Designing a minibinder against a DUF4926 domain-containing protein

The target was a DUF4926 domain-containing protein from Bacillota.

Target sequence: MKFKEFDTVKILANFTDDGVYEGEIGTILLAYTEPSEAYEIEVNNEDGTQKAQIVALPDQLELLRSSASIQSDVPDI

Starting binder sequence: RRYRIEIEGENEGYARSEDGTISVRARYDPDTDELTVIDLDAEFGVDDEELQAMLDFIARTLRTRAEYLARAA

Co-folded model of the target and the binder:
Amino acid sequence: MKFKEFDTVKILANFTDDGVYEGEIGTILLAYTEPSEAYEIEVNNEDGTQKAQIVALPDQLELLRSSASIQSDVPDI
Amino acid sequence: RRYRIEIEGENEGYARSEDGTISVRARYDPDTDELTVIDLDAEFGVDDEELQAMLDFIARTLRTRAEYLARAA
């Protein structure tokens, strides 16, 4: 699989019916293997509220941040 | 609010919040567009809005998946 759950991705195509356009940022919720490789993506507004959920093909996505490198965001001083 | 979901059958899933306060196992019926809750586990103090947001999330996710699979078949 090219991507995994909770990867941060850039949307490379327009999903007009969902109001999602090229250049927007999403988070992978699910990875599908059947009938072919695809990903269900949560796209949020800048304020963190949910905008849409879409299914995109691997060629329609670009990895921005791998979930394997995500650290706790609990502040420590 | 972040949720995780795992698919556990043709139209069934298990969703949980990242903080672990809510989890729902549910089945979606694409013919009626209805969600059926199979199991629910919520900590005391979780209000109805938080529960409804989880139910909306799992329903929307399973519906989106069902539409994708139907179109791809």

All structures and effects on binding described here were computed, and none was measured in an experiment.

1. Arg4Asn/Thr61Leu/Leu69Met was predicted to weaken binding, so the starting sequence remained the working design. In that binder, Arg4 on the first strand lay against target Phe6. On the binder's helix, Thr61 hydrogen-bonded to target Gln53, and Leu69 grazed target Glu34. The variant could not be placed reliably on the target. Leucine has no hydroxyl to offer Gln53, and asparagine has less reach than arginine, so either mutation could have contributed.

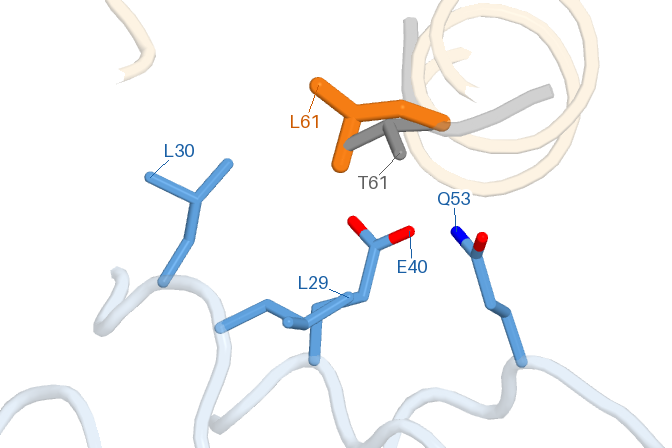
Thr61Leu, with the old side chain in gray, the new one in orange, and target Leu29, Leu30, Glu40 and Gln53 in blue. Here and below, any dashes link polar atoms that lie close in one sampled model; only those that persist from model to model count as bonds in the text.

2. Arg4His made the modelled interaction stronger and was carried forward. Where arginine had rested on target Phe6, histidine lay against target Glu5 and hydrogen-bonded to it. Binder Arg2 also gained contact with Phe6, and binder Thr64 with target Ile54. The compact imidazole ring probably placed a hydrogen-bond donor at a suitable distance from the acidic side chain.

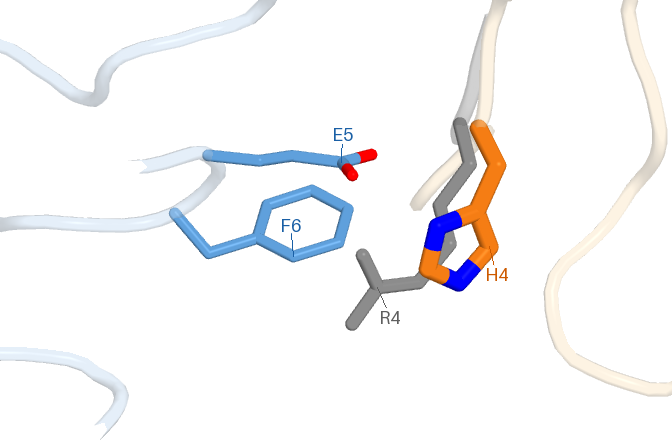
Arg4His beside target Glu5 and Phe6.

3. With Tyr3Lys/His4Asn/Arg65Lys, computed binding went down sharply, and the variant was dropped. It replaced the histidine that bonded to target Glu5, the helix arginine that leaned on target Tyr32, and a loop tyrosine that only brushed target Phe6. No dependable model of the complex emerged, which left the responsible mutation unknown.

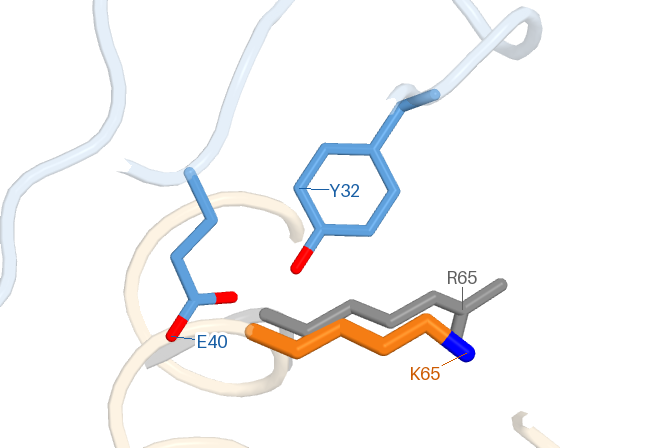
Arg65Lys with target Tyr32 and Glu40.

4. Tyr3Arg/Ile5Met/Tyr68Leu was a far poorer predicted binder and was set aside. Binder Ile5 had touched target Leu30, while the ring of binder Tyr68 had sat among target Tyr32, Pro35, Ala38 and Val55. The variant's position was too uncertain to assign new contacts. Leucine may have covered that largely nonpolar patch less well than a broad ring, although it was not tested alone.

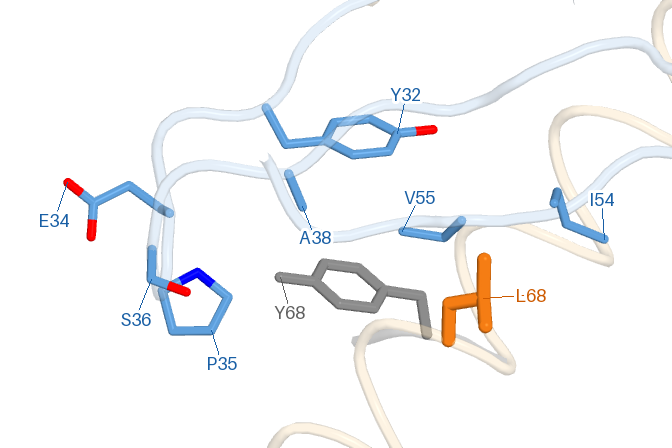
Tyr68Leu, overlaid on the earlier design's pose, among target Tyr32, Pro35, Ala38 and Val55.

5. Arg2Lys/Ala72Met left predicted binding essentially unchanged and was not adopted. Lysine in the binder's opening loop met target Phe6 as arginine had, and methionine near the end of the helix met target Pro35 as alanine had. Both basic residues can lay a hydrocarbon stem against a ring, and the added bulk of methionine found no new partner.

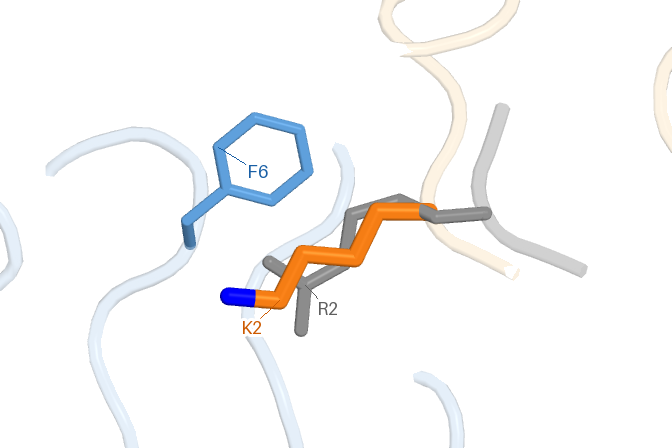
Arg2Lys next to target Phe6.

6. Ile5Leu/Gly45Pro/Arg65Tyr/Tyr68Phe was predicted to strengthen binding and became the working design. Binder Tyr65 kept arginine's contact with target Tyr32 and added a hydrogen bond to the backbone of target Glu34. Binder Phe68 retained tyrosine's partners, position 5 shifted from target Leu30 to Leu29, and the loop proline made no lasting contact. Elsewhere, binder Phe57 gained target Glu42 and Gln53, and binder Thr61 gained target Glu40, while binder Thr64 lost its packing against target Glu40 and Ile54. The pairing of a ring and a hydroxyl at position 65 plausibly helped, but no single mutation could be credited.

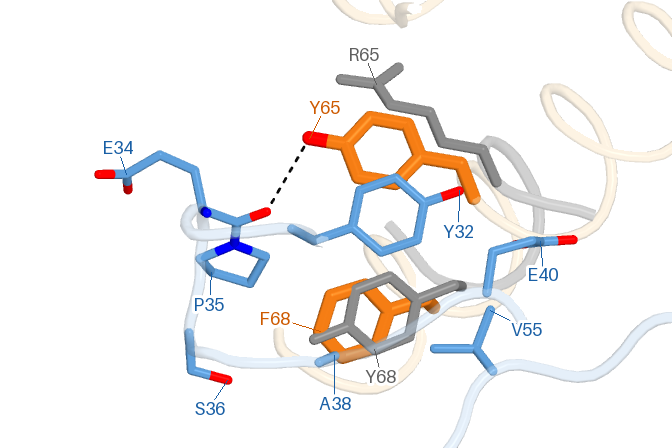
Tyr68Phe and Arg65Tyr with target Tyr32, Glu34, Pro35, Ala38 and Val55.

7. Thr64Val weakened the modelled interaction, so threonine stayed. On the binder's helix, it had hydrogen-bonded to target Glu40 and lain against target Gln53. Valine, similar in size but with a methyl in place of the hydroxyl, touched Glu40 without bonding to it. Other contacts shifted too, with binder Phe57 and Arg60 no longer packing against Gln53. The likely cost was a nonpolar group set beside a carboxylate that had previously had a donor.

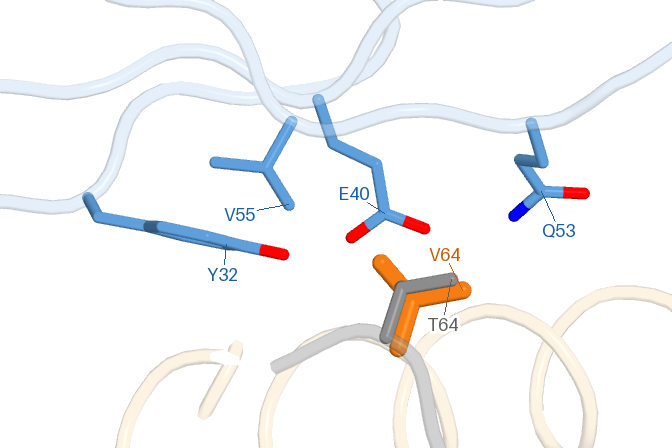
Thr64Val amid target Tyr32, Glu40, Gln53 and Val55.

8. Computed binding went up with Glu18Leu/Val37Glu/Phe68Tyr, and all three mutations were carried forward. In a binder loop, Leu18 reached target Phe6, whereas glutamate had had no stable partner. Binder Tyr68 stayed against target Pro35, Ala38 and Val55, lost target Tyr32, and hydrogen-bonded to target Ser36. Binder position 37 remained out of steady contact. Nonpolar cover for Phe6 was a reasonable explanation, though its share could not be separated from the rest.

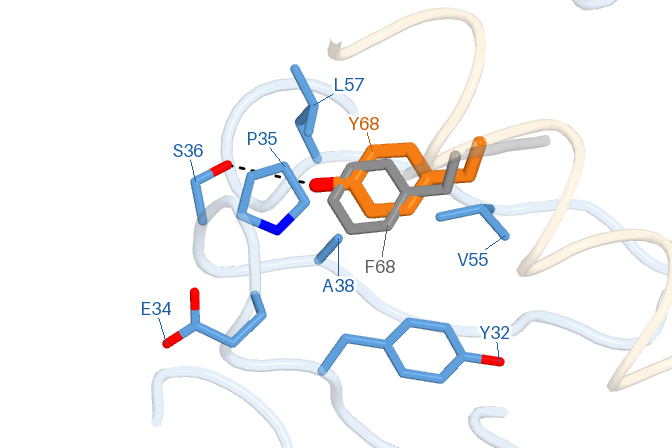
Phe68Tyr with target Tyr32, Pro35, Ser36, Ala38 and Val55.

9. Ala66His gave a better predicted binder and entered the working design. Neither residue at this helix position touched the target consistently, and the only change elsewhere was that binder Ala72 drew back from target Pro35. The contacts did not explain the gain.

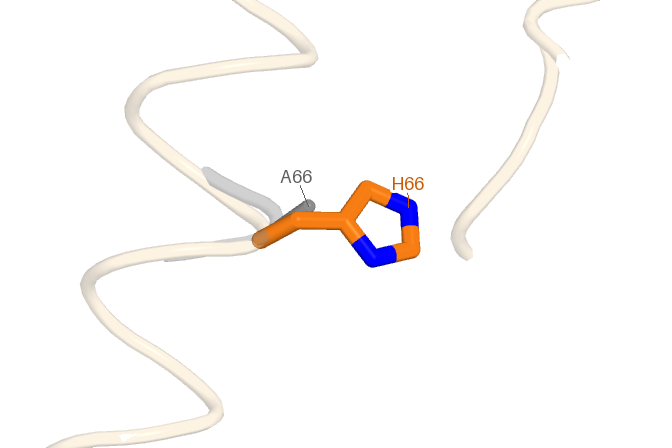
Ala66His, with no target residue near enough to be drawn.

10. Predicted binding was stronger with Asp41Ala/Tyr68Phe, and both mutations were kept. Binder Phe68 gave up tyrosine's hydrogen bonds to target Ser36 but still lay on target Pro35, Ala38 and Val55, which suggested that the ring mattered more than the hydroxyl. Position 41, on a binder strand, had no regular contact before or after. Exchanges between phenylalanine and tyrosine had accompanied gains in both directions, always alongside other mutations, so neither ring was shown to be superior.

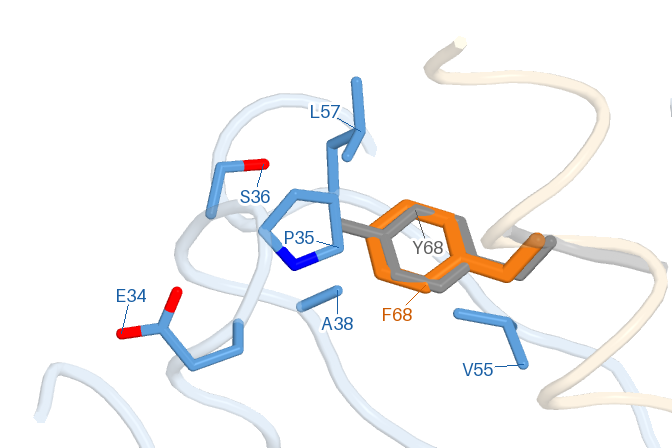
Tyr68Phe beside target Pro35, Ser36, Ala38 and Val55.

11. Arg60His/Thr61Tyr/Arg71Lys made the modelled interaction much weaker and was rejected. Each replaced helix residue had formed hydrogen bonds: Arg60 to target Gln50 and Gln53, Thr61 to Gln53, and Arg71 to the backbone of target Val55. The variant had no trustworthy bound arrangement. Histidine and lysine may have fallen short of the arginines' partners, and tyrosine may have crowded a space suited to threonine.

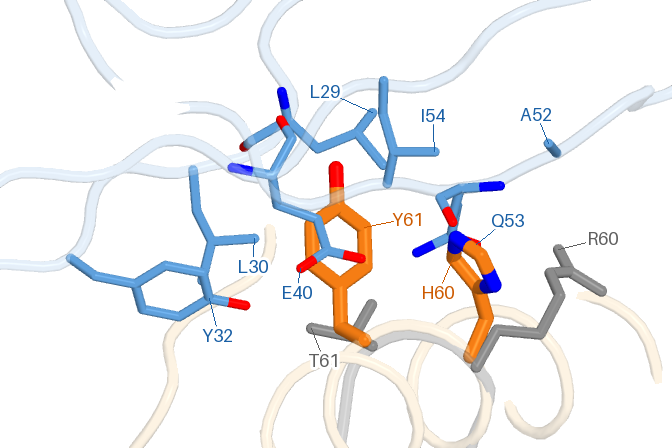
Thr61Tyr and Arg60His, overlaid on the earlier design's pose, near target Leu29, Leu30, Tyr32, Glu40 and Gln53.

12. Arg2Met/His4Tyr/Glu6Arg/Ile7Phe was predicted to weaken binding greatly and was not kept. Binder Met2 still met target Phe6, binder Arg6 formed a salt bridge with target Glu5, and binder Phe7 added target Leu30 to isoleucine's contact with target Tyr32. Binder Tyr4 touched target Phe6 and Val74 but lacked histidine's hydrogen bond to Glu5, and binder Phe57 lost target Gln53. Those losses may have outweighed the additions, although the contacts did not readily account for so large a drop.

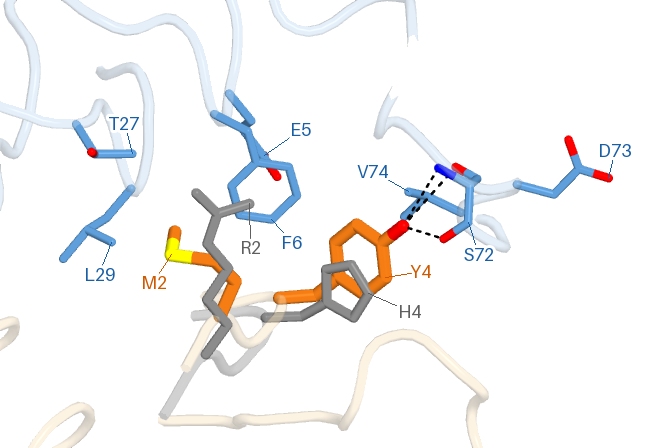
His4Tyr and Arg2Met with target Glu5, Phe6, Thr27 and Val74.

13. For Tyr28Trp/Phe68Trp, computed binding went far down, and the working design stood. Binder Trp68 kept phenylalanine's partners and extended to target Tyr32 and Glu34. However, binder Tyr65 and Arg71 lost their hydrogen bonds to the target backbone at Glu34 and Val55, respectively. The larger ring may have nudged the helix away from the geometry those bonds required. Binder position 28 made no persistent contact with either side chain, but an indirect effect remained possible.

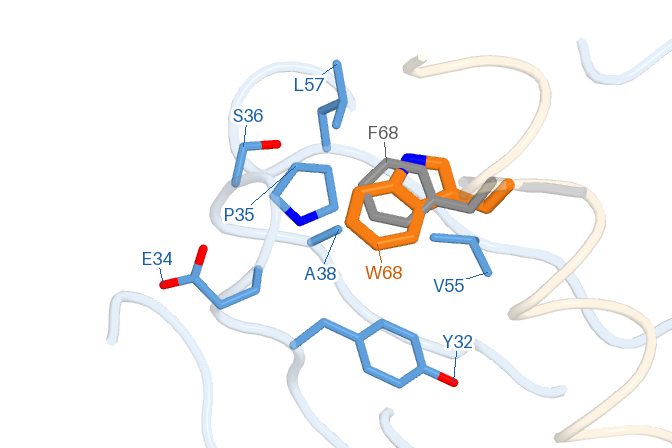
Phe68Trp among target Tyr32, Glu34, Pro35, Ala38 and Val55.

14. Arg2Leu/His4Arg/Leu5Asn produced a much poorer predicted binder and was discarded. Binder Leu2 lost arginine's contact with target Phe6, and the polar Asn5 only skimmed the surface where leucine had rested on target Leu29. Binder Arg4 formed a salt bridge with target Glu5, but several helix contacts disappeared, including the hydrogen bond from binder Arg71. The charge pair apparently could not compensate for the lost packing, and arginine had already fared worse than histidine at position 4 when compared directly.

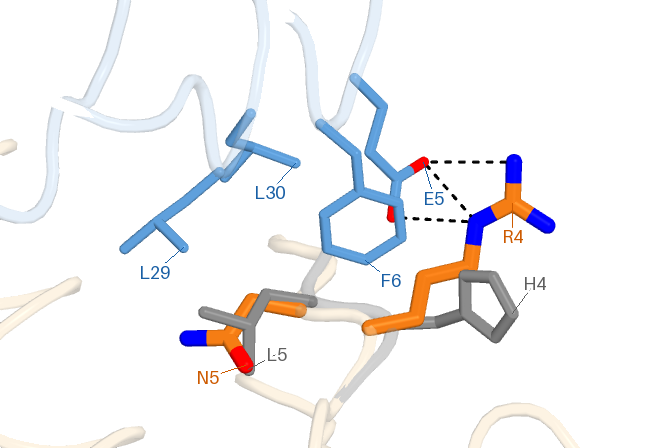
His4Arg and Leu5Asn beside target Glu5, Phe6, Leu29 and Leu30.

15. With Phe57Tyr/Tyr65Asn/Arg71Asn/Ala72Leu, predicted binding was far weaker, and none of the mutations was retained. Binder Phe57 had fitted against target Leu29, Glu42 and Gln53, binder Tyr65 and Arg71 had bonded to the target backbone, and binder Ala72 had been marginal. The new complex could not be modelled with confidence. Asparagine can form hydrogen bonds, but it was perhaps too short at both positions, and it offered no ring to target Tyr32.

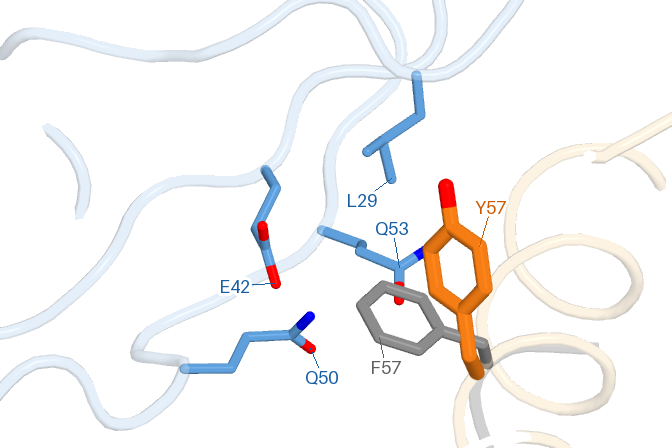
Phe57Tyr, overlaid on the earlier design's pose, with target Leu29, Glu42, Gln50 and Gln53.

16. The modelled interaction got weaker with Phe57Asn/Thr64Lys, and the pair was left out. Binder Asn57 held none of phenylalanine's contacts. Binder Lys64 traded threonine's hydrogen bond to target Glu40 for a salt bridge with target Asp18 and a bond to the backbone of target Gln53. Binder Arg2 and Phe68 gained contacts, while binder Arg71 lost its backbone bond. The new interactions seemed insufficient to replace the ring and the lost hydrogen bonds.

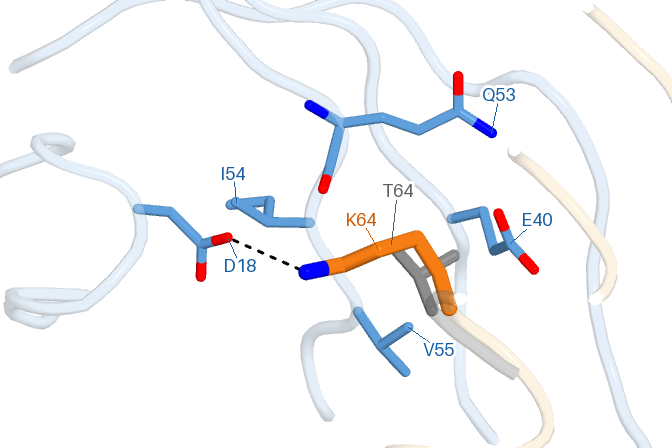
Thr64Lys with target Asp18, Glu40 and Gln53.

The best design overall was variant 10, a far better predicted binder than the starting sequence. It carried Arg4His/Ile5Leu/Glu18Leu/Val37Glu/Asp41Ala/Gly45Pro/Arg65Tyr/Ala66His/Tyr68Phe, and its interface was modelled with confidence.

Final binder sequence: RRYHLEIEGENEGYARSLDGTISVRARYDPDTDELTEIDLAAEFPVDDEELQAMLDFIARTLRTYHEFLARAA

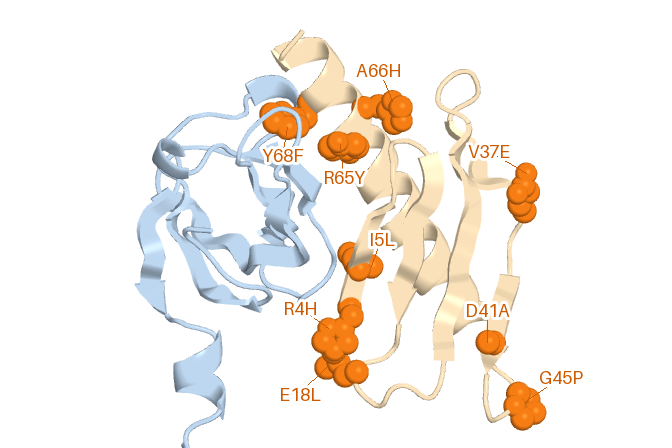
The whole final complex, with the target in pale blue, the binder in pale orange, and side chains that differ from the start as orange spheres.

The predictions favored a binder helix that combined aromatic packing with hydrogen bonds. Its rings were Phe57 against target Leu29, Glu42 and Gln53, Tyr65 against target Tyr32 and bonded to the Glu34 backbone, and phenylalanine or tyrosine at position 68 over target Pro35, Ala38 and Val55. The binder's small hydroxyl residues, Thr61 and Thr64, suited target Gln53 and Glu40. Its long donors reached farther, Arg60 to target Gln50 and Gln53, and Arg71 to the Val55 backbone. Outside the helix, the favored binder set His4 against target Glu5, Arg2 and Leu18 against target Phe6, and the nonpolar Leu5 and Ile7 against target Leu29 and Tyr32.

Single mutations supported only binder His4, Thr64 and His66, the last without an evident contact, so the other preferences were inferred from grouped mutations and modelled contacts. The predictions disfavored valine at binder position 64, along with combinations that removed a ring at 57, 65 or 68, put tryptophan at 68, enlarged Thr61, shortened Arg60 or Arg71, replaced His4, or put asparagine at 5. They also cautioned against relying on new salt bridges, since every variant seen to gain one was a poorer predicted binder.